# Fitting a helical minibinder to a GIY-YIG endonuclease

A tryptophan sits on a loop of the target, offering a broad aromatic ring in a site that also takes in two helices and a stretch of polar residues. The target is a putative GIY-YIG superfamily endonuclease from Actinomycetes, and its partner is a 74-residue minibinder. All structures and binding effects described here are computed, and none has been tested at the bench.

Target sequence: MPYTYIVRCADDTYYVGSTWDVEARVWQHNSPDLGATYTRSRRPVTLVWSCWFDSIEQAFAYEKRVQGWSRRKREALIRGEYDALPDLSRRAAVQRRAAERDGGFEAQA

Starting binder: MSKKEKVYEEFKKWFKFLRENLKKEEGLSEEDEKRELIAEAVIFLRGHGFSQEEAIKLAKEFIEELLKEEKEEQ

Here is the predicted structure of the unmutated complex.
């Protein structure tokens, strides 16, 4: 399942990306050769938020939208304050509740 | 078809979406774009059972071939 995700960088900035495997991508960001240009000079990075989508296109569209948000809006998303961000944040809330009911974080198709 | 060839054909479907998304990001050099594409190809290949070292080697080959083909389709 493709994901949109946010990492916090060492300089306390955020990086928003999309990928098929968030754990692997965060590992790449923290490696010397496989991270994004932005994150390579700002390691270590820490995963602070993620949300899966039905397609990579949907994940990229969400990434682009979050990239346009203020820091305050991104932090609200990270804290799970979805009422301030209703249309896009509802998907994240639904996914997190489903994961809690199943007791795991493995992707559901 | 070999496993490599089957995986390459499948990755080509995803490459179009990755490429389009990167074209929307302004300010990336060609080198930066290639690095991002290779990184995502490694993740894709790891998901198809390749080791880390195999995935890095094949990802570089896949991305170099696809970018070369893109330039030839002028």
């Amino acid at each position: 399942m493709p994901y949109t995700y946010i990492v916090r960088c060492a300089d306390d900035t955020y990086y928003v990306g999309s990928t098929w495997d968030v754990e692997a991508r965060v590992w790449q960001h923290n490696s010397p050769d496989l991270g994004a240009t932005y994150t390579r000079s700002r390691r270590p990075v820490t995963l602070v938020w993620s949300c899966w989508f039905d397609s990579i296109e949907q994940a990229f569209a969400y990434e682009k939208r979050v990239q346009g948000w203020s820091r305050r809006k991104r932090e609200a998303l990270i804290r799970g304050e979805y009422d301030a961000l209703p249309d896009l944040s509802r998907r994240a809330a639904v996914q997190r509740r489903a994961a809690e009911r199943d007791g795991g974080f493995e992707a559901q198709a | 078809m070999s496993k490599k060839e089957k995986v390459y054909e499948e990755f080509k479907k995803w490459f179009k979406f990755l490429r389009e998304n990167l074209k929307k990001e302004e300010g990336l050099s060609e080198e930066d774009e290639k690095r991002e594409l290779i990184a995502e190809a490694v993740i894709f290949l790891r998901g198809h059972g390749f080791s880390q070292e195999e995935a890095i080697k094949l990802a570089k080959e896949f991305i170099e071939e696809l970018l070369k083909e893109e330039k030839e389709e002028q």

The binder's first helix lies against target Trp20, Ile56, Glu57 and Phe60. Its second meets the target from Thr19 to Gln28 and around Thr37. Each variant is made from the best design so far, the incumbent, and compared with it.

## Around target Gln28, Thr37 and Phe60

Binder Ala39, in the second helix, hydrogen-bonds through its backbone to target Gln28. What does Ala39Asn do?

The prediction is essentially unchanged, so alanine stays. Asparagine keeps the backbone bond, rests against target Leu34 and bonds to its backbone, but binder Asp32 and Arg35 lose their hydrogen bonds to target Thr37. Gains and losses may simply cancel.

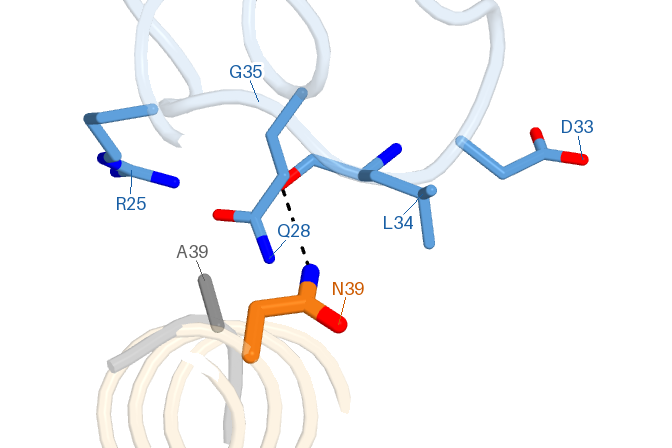
Ala39Asn beside target Gln28 and Leu34, with the old side chain gray, the new one orange and target residues blue. The close-ups each come from a single predicted structure, whose polar contacts are dashed; the text counts only contacts that most of the models share.

In the first helix, binder Asn21 leans on target Phe60. How does Asn21Leu fare?

It comes out behind in the prediction and is dropped. The binder cannot be placed reliably, leaving no new contacts to inspect. Although leucine is a natural neighbor for an aromatic ring, this position may need a polar group.

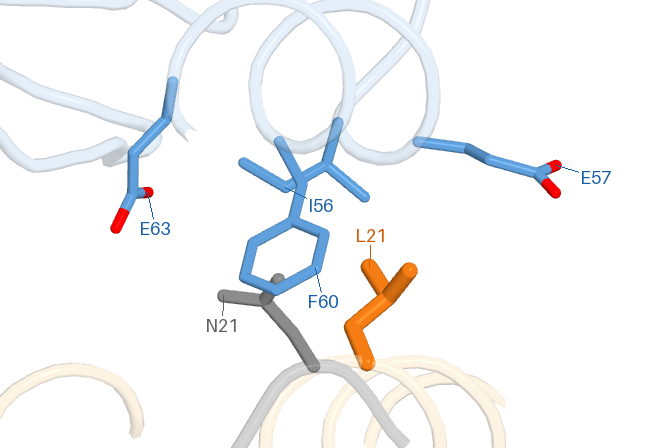
Asn21Leu near target Phe60 and Glu63.

Binder Asp32, in the second helix, touches target Thr37 and hydrogen-bonds to it. What follows from Asp32Asn, which keeps the shape and removes the charge?

The mutation is predicted to weaken binding, and aspartate remains. No dependable arrangement of the complex emerges. A carboxylate generally accepts hydrogen bonds more strongly than an amide, which might matter here.

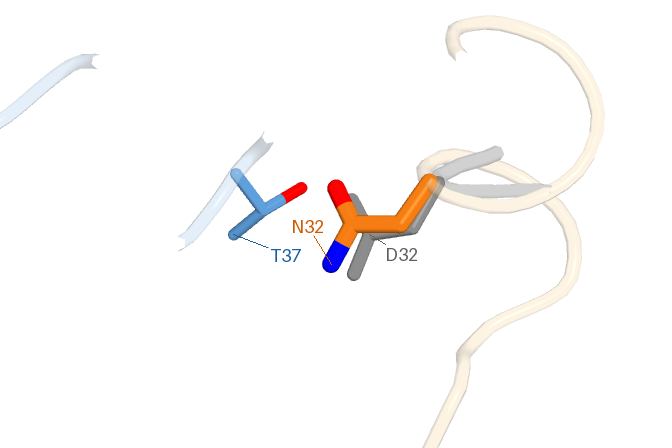
Asp32Asn, overlaid on the incumbent's pose, beside target Thr37.

What if Asn21Phe accompanies Asp32Asn, altering the binder's contacts with target Phe60 and Thr37 together?

The pair is inferior by the score and is set aside, with its placement on the target uncertain. Because Asp32Asn is already unfavorable alone, the phenylalanine's own effect cannot be read from this variant.

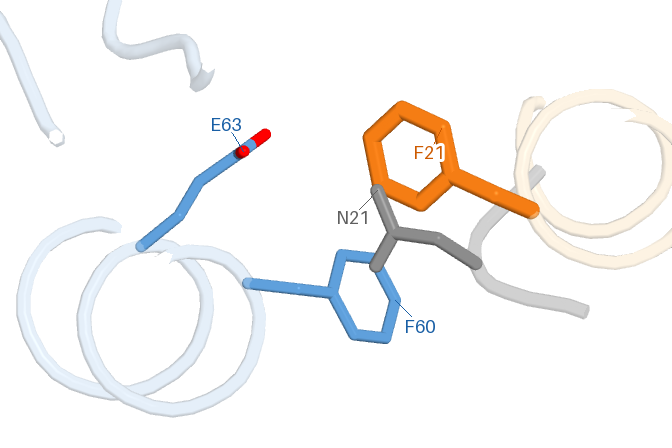
Asn21Phe next to target Phe60 and Glu63.

Binder Arg35, in the second helix, hydrogen-bonds to target Thr37 while lying against the similarly charged target Arg40. How does Arg35Trp compare?

It falls behind in the prediction, so arginine is kept. With no trustworthy model of this complex, the reason is a guess: a rigid ring may fit poorly where a flexible polar chain reaches Thr37.

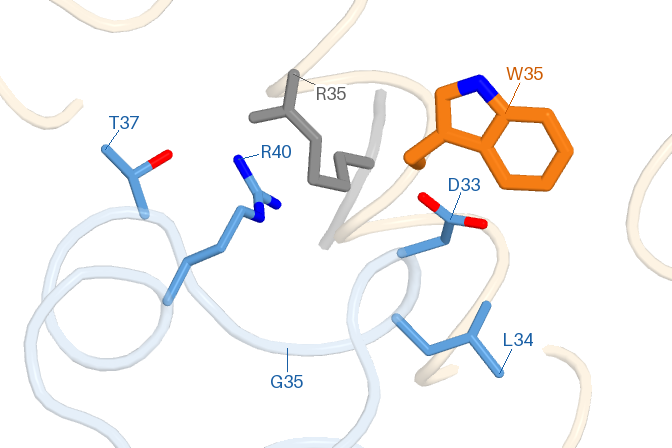
Arg35Trp near target Thr37 and Arg40.

Binder Phe17, in the first helix, contacts target Ile56 and Glu57, while binder Ile43, in the second, nestles among target Asp21, Ala24, Arg25 and Gln28. What comes of Phe17Ile with Ile43Arg?

Predicted binding weakens, and the starting design remains the incumbent. The modeled complex is too uncertain to interpret. Arginine could be repelled by target Arg25, but the two mutations' effects cannot be separated.

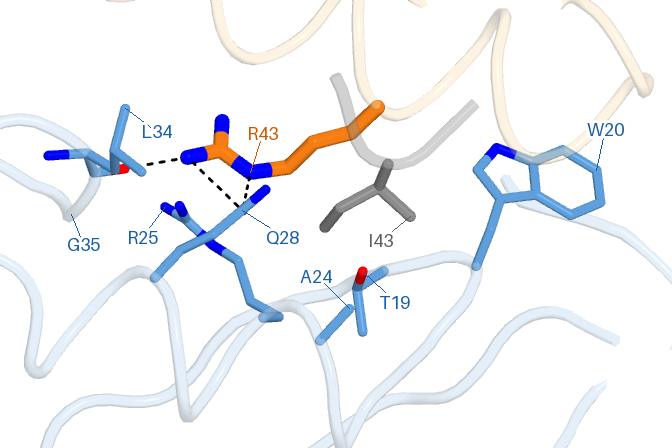
Ile43Arg among target Ala24, Arg25 and Gln28.

## From target Tyr15 to Gln28

Binder Glu40, in the second helix, touches target Thr19 and Trp20, hydrogen-bonds to Thr19 and forms a salt bridge with target Arg25. What is the effect of Glu40Gln?

It comes out ahead in the prediction and becomes the incumbent. Glutamine gives up the salt bridge but still touches Arg25, keeps the Thr19 bond and adds one to the backbone of target Ser18. Elsewhere, binder Phe44 reaches target Trp20 and binder Asp32 pairs with target Arg40, though binder Arg35 loses its bond to target Thr37. A neutral side chain probably costs less to withdraw from water here than a charged one, even one with a salt bridge.

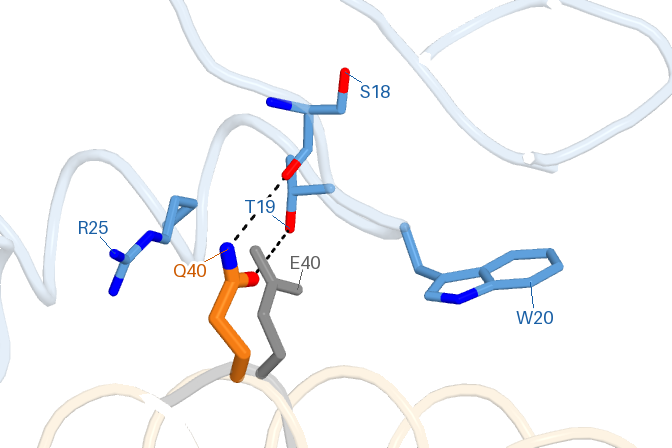
Glu40Gln with target Ser18, Thr19, Trp20 and Arg25.

Binder Glu25, in the loop between the two helices, now only grazes target Tyr15 and Thr37. Does Glu25Gln matter?

The two designs are about level by the score, and glutamate stays. Gln25 finds no lasting partner, and binder Gln40 loses its bond to target Thr19. Neutralizing so peripheral a residue apparently offers little.

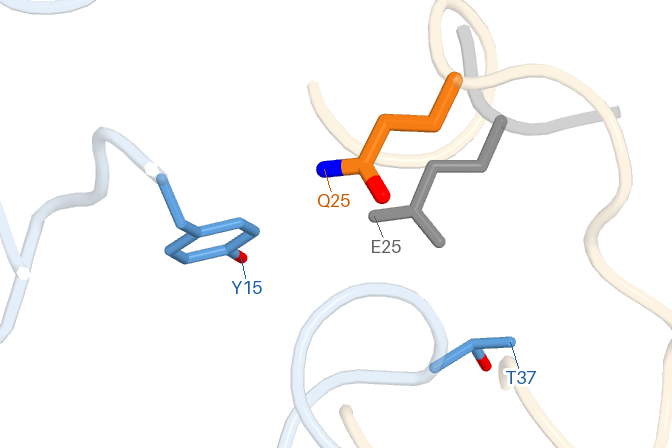
Glu25Gln near target Tyr15 and Thr37.

Binder Ile43 now touches target Trp20 as well as Asp21, Ala24, Arg25 and Gln28. What happens with its isomer, in Ile43Leu?

Predicted binding hardly moves, so isoleucine is retained. Leucine contacts only Ala24, Arg25 and Gln28, suggesting that nonpolar cover over this target helix matters more than the exact branching.

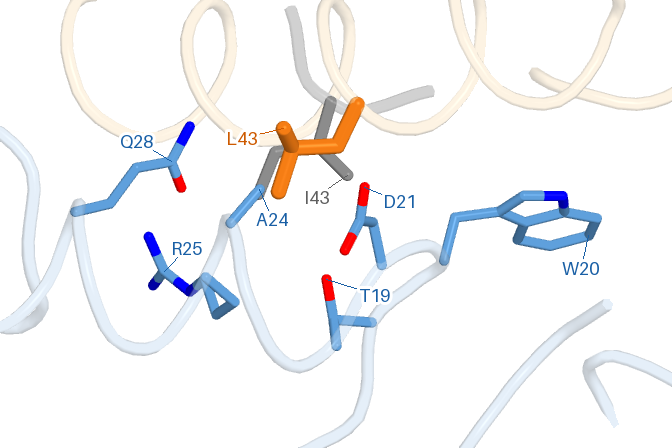
Ile43Leu against target Ala24, Arg25 and Gln28.

## The faces of the target's helices

The ring of binder Phe17 lies against target Ile56, Glu57 and Phe60. What does Phe17Ala do by cutting it back to a methyl group?

It is predicted to strengthen binding greatly, and it joins Glu40Gln in the incumbent. Alanine still touches Glu57 and Phe60. Binder Arg35 regains its bond to target Thr37, while binder Asp32 loses its salt bridge to target Arg40. These contacts alone do not explain so large a gain. Possibly the ring crowds the target helix, and a small residue lets the binder settle more comfortably.

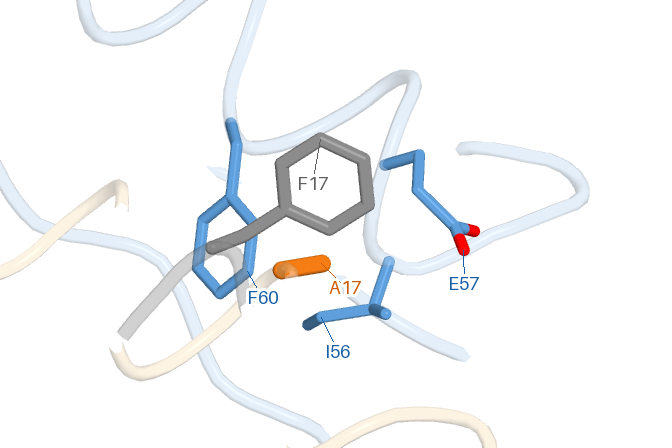
Phe17Ala facing target Ile56, Glu57 and Phe60.

Binder Ile43 still covers the target patch from Trp20 to Gln28. How does Ile43Asn, similar in size but polar, perform?

It lands far behind in the prediction and is discarded. Asparagine hydrogen-bonds to target Thr19 but abandons the isoleucine's packing, and binder Asp32 and Arg35 lose contacts with target Thr37. Since leucine is tolerated, the likely requirement is a nonpolar surface, which a hydrogen bond does not replace.

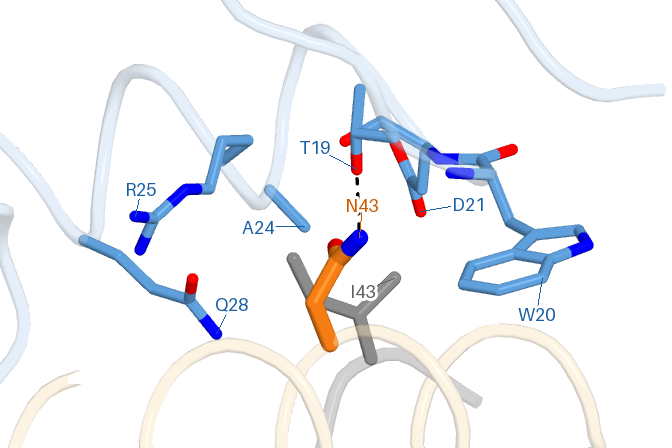
Ile43Asn near target Thr19, Trp20 and Arg25.

Binder Asn21 touches target Phe60 and now hydrogen-bonds to target Glu63. In the second helix, binder Glu36 rests on target Ala36 and bonds to the backbone of target Thr37. What results from Asn21Glu plus Glu36Asp?

The variant is far inferior by the score, and neither mutation is kept. The binder shifts on the target. Its Glu21 forms a salt bridge with target Lys64 and a hydrogen bond with target Gln67, but sits beside the negative Glu63. Its Asp36 pairs with target Arg25 and bonds to the backbone of target Gly35. Charge repulsion, the shorter reach of aspartate, or both could be responsible. New salt bridges evidently do not guarantee a better prediction.

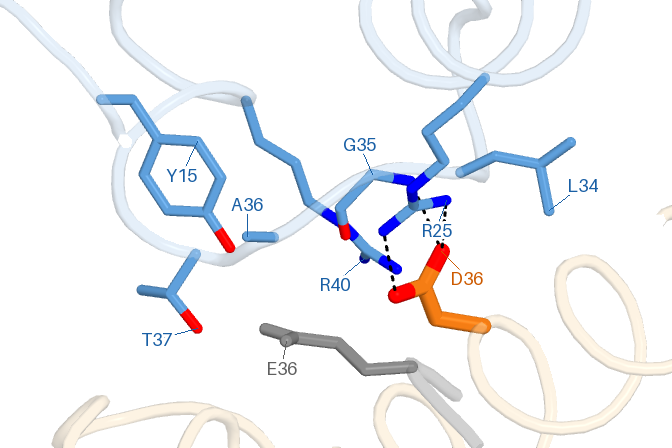
Glu36Asp among target Arg25, Gly35, Ala36 and Thr37.

## Target Trp20, Phe60 and their neighbors

Binder Gln40 hydrogen-bonds to target Thr19 and the backbone of target Ser18. Where does Gln40Phe leave the design?

It finishes about even in the prediction, so glutamine stays. Phenylalanine trades those bonds for packing against target Trp20 and Phe60, and binder Lys24 gains a salt bridge with target Glu63. That two such different neutral residues serve equally supports the idea that glutamate's charge is its drawback here.

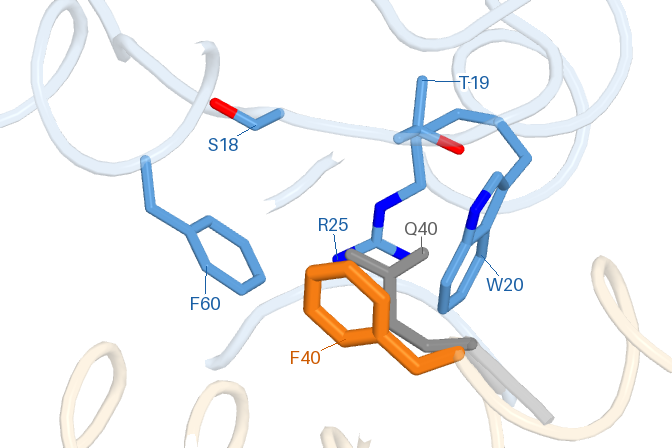
Gln40Phe with target Thr19, Trp20 and Phe60.

Binder Leu18, in the first helix, sits against target Phe60. What does a larger, aromatic side chain bring in Leu18Tyr?

Binding is predicted to weaken, and leucine is kept. Tyrosine still meets Phe60, but binder Trp14 loses touch with target Ile56 and Glu57, and binder Arg35 loses its bond to target Thr37. The added bulk may nudge the helix out of place.

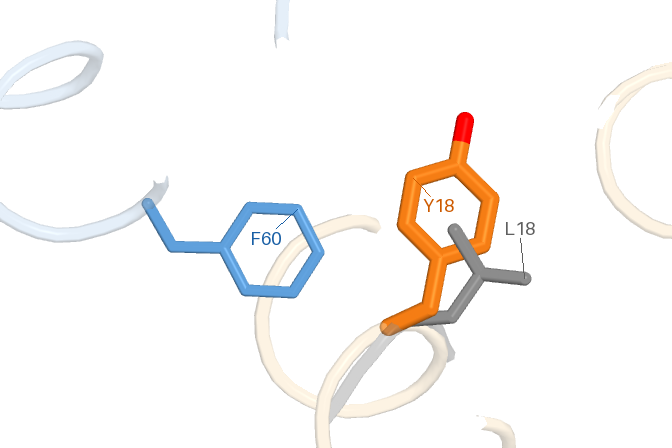
Leu18Tyr against target Phe60.

What about Leu18Ser, which offers that same target Phe60 a small polar side chain in place of leucine?

The incumbent is again superior by the score. Serine touches Phe60, but contacts disappear between binder Trp14 and target Glu57, and between binder Ala39 and target Leu34. Taken with the tyrosine result, this suggests a preference for a medium-sized nonpolar residue.

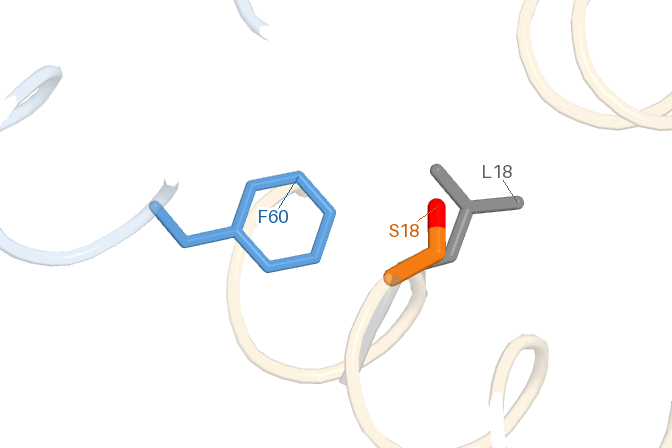
Leu18Ser beside target Phe60.

Binder Lys24, at the end of the first helix, lies against target Lys64, and binder Glu25 now sits close to target Glu63. What do Lys24Ser and Glu25Lys do together?

They come out ahead in the prediction, and both are carried forward. Ser24 makes no consistent contact, while Lys25 forms a salt bridge with Glu63. The likely benefit is electrostatic, since one positive charge is removed from beside Lys64 and a repulsion at Glu63 becomes an attraction. Neutral glutamine at binder position 25 makes little difference in an earlier incumbent, but neither of these mutations is tested alone, so the credit belongs to the pair.

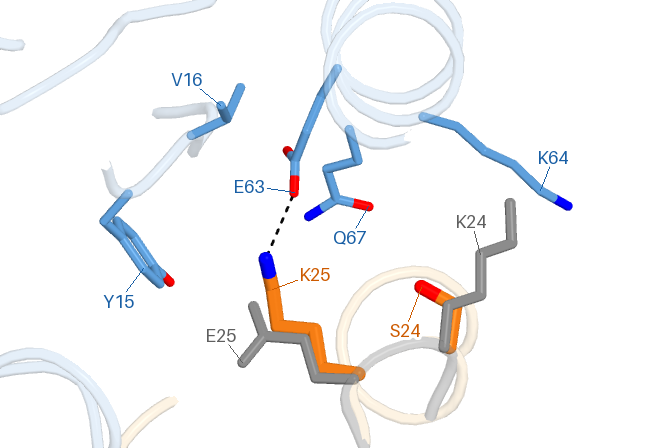
Lys24Ser and Glu25Lys near target Glu63 and Lys64.

## The whole interface

The best design overall carries Phe17Ala, Lys24Ser, Glu25Lys and Glu40Gln. It is far ahead of the start in the prediction, and its interface is modeled with confidence.

Final binder: MSKKEKVYEEFKKWFKALRENLKSKEGLSEEDEKRELIAQAVIFLRGHGFSQEEAIKLAKEFIEELLKEEKEEQ

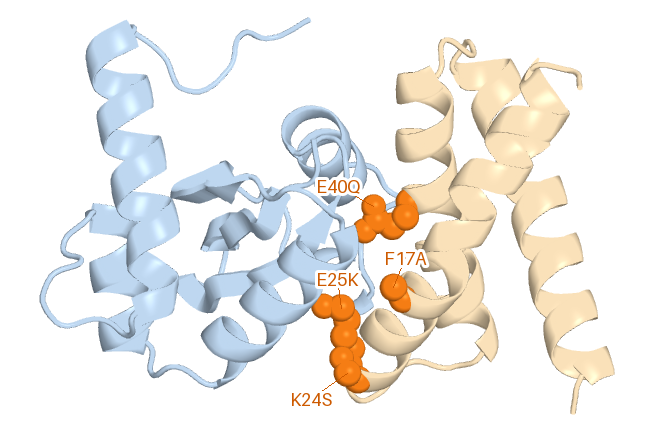
The final complex, with the target pale blue, the binder pale orange and side chains that differ from the start as orange spheres.

The predictions favor a binder that covers target Trp20 and Phe60 without crowding them. On the binder's first helix, that means Trp14 against target Trp20 and Ile56, a small residue at 17, leucine at 18, and an asparagine at 21 that can bond to target Glu63. Just beyond, they favor Ser24 and Lys25 as a pair near target Glu63 and Lys64.

On the binder's second helix, they favor keeping Asp32, Arg35 and Glu36 around target Thr37, a neutral glutamine or phenylalanine at 40, and isoleucine or leucine at 43. They argue against a bulky ring at 17 or 35, tyrosine or serine at 18, leucine at 21, asparagine at 32, a negative charge at 40 and a polar side chain at 43.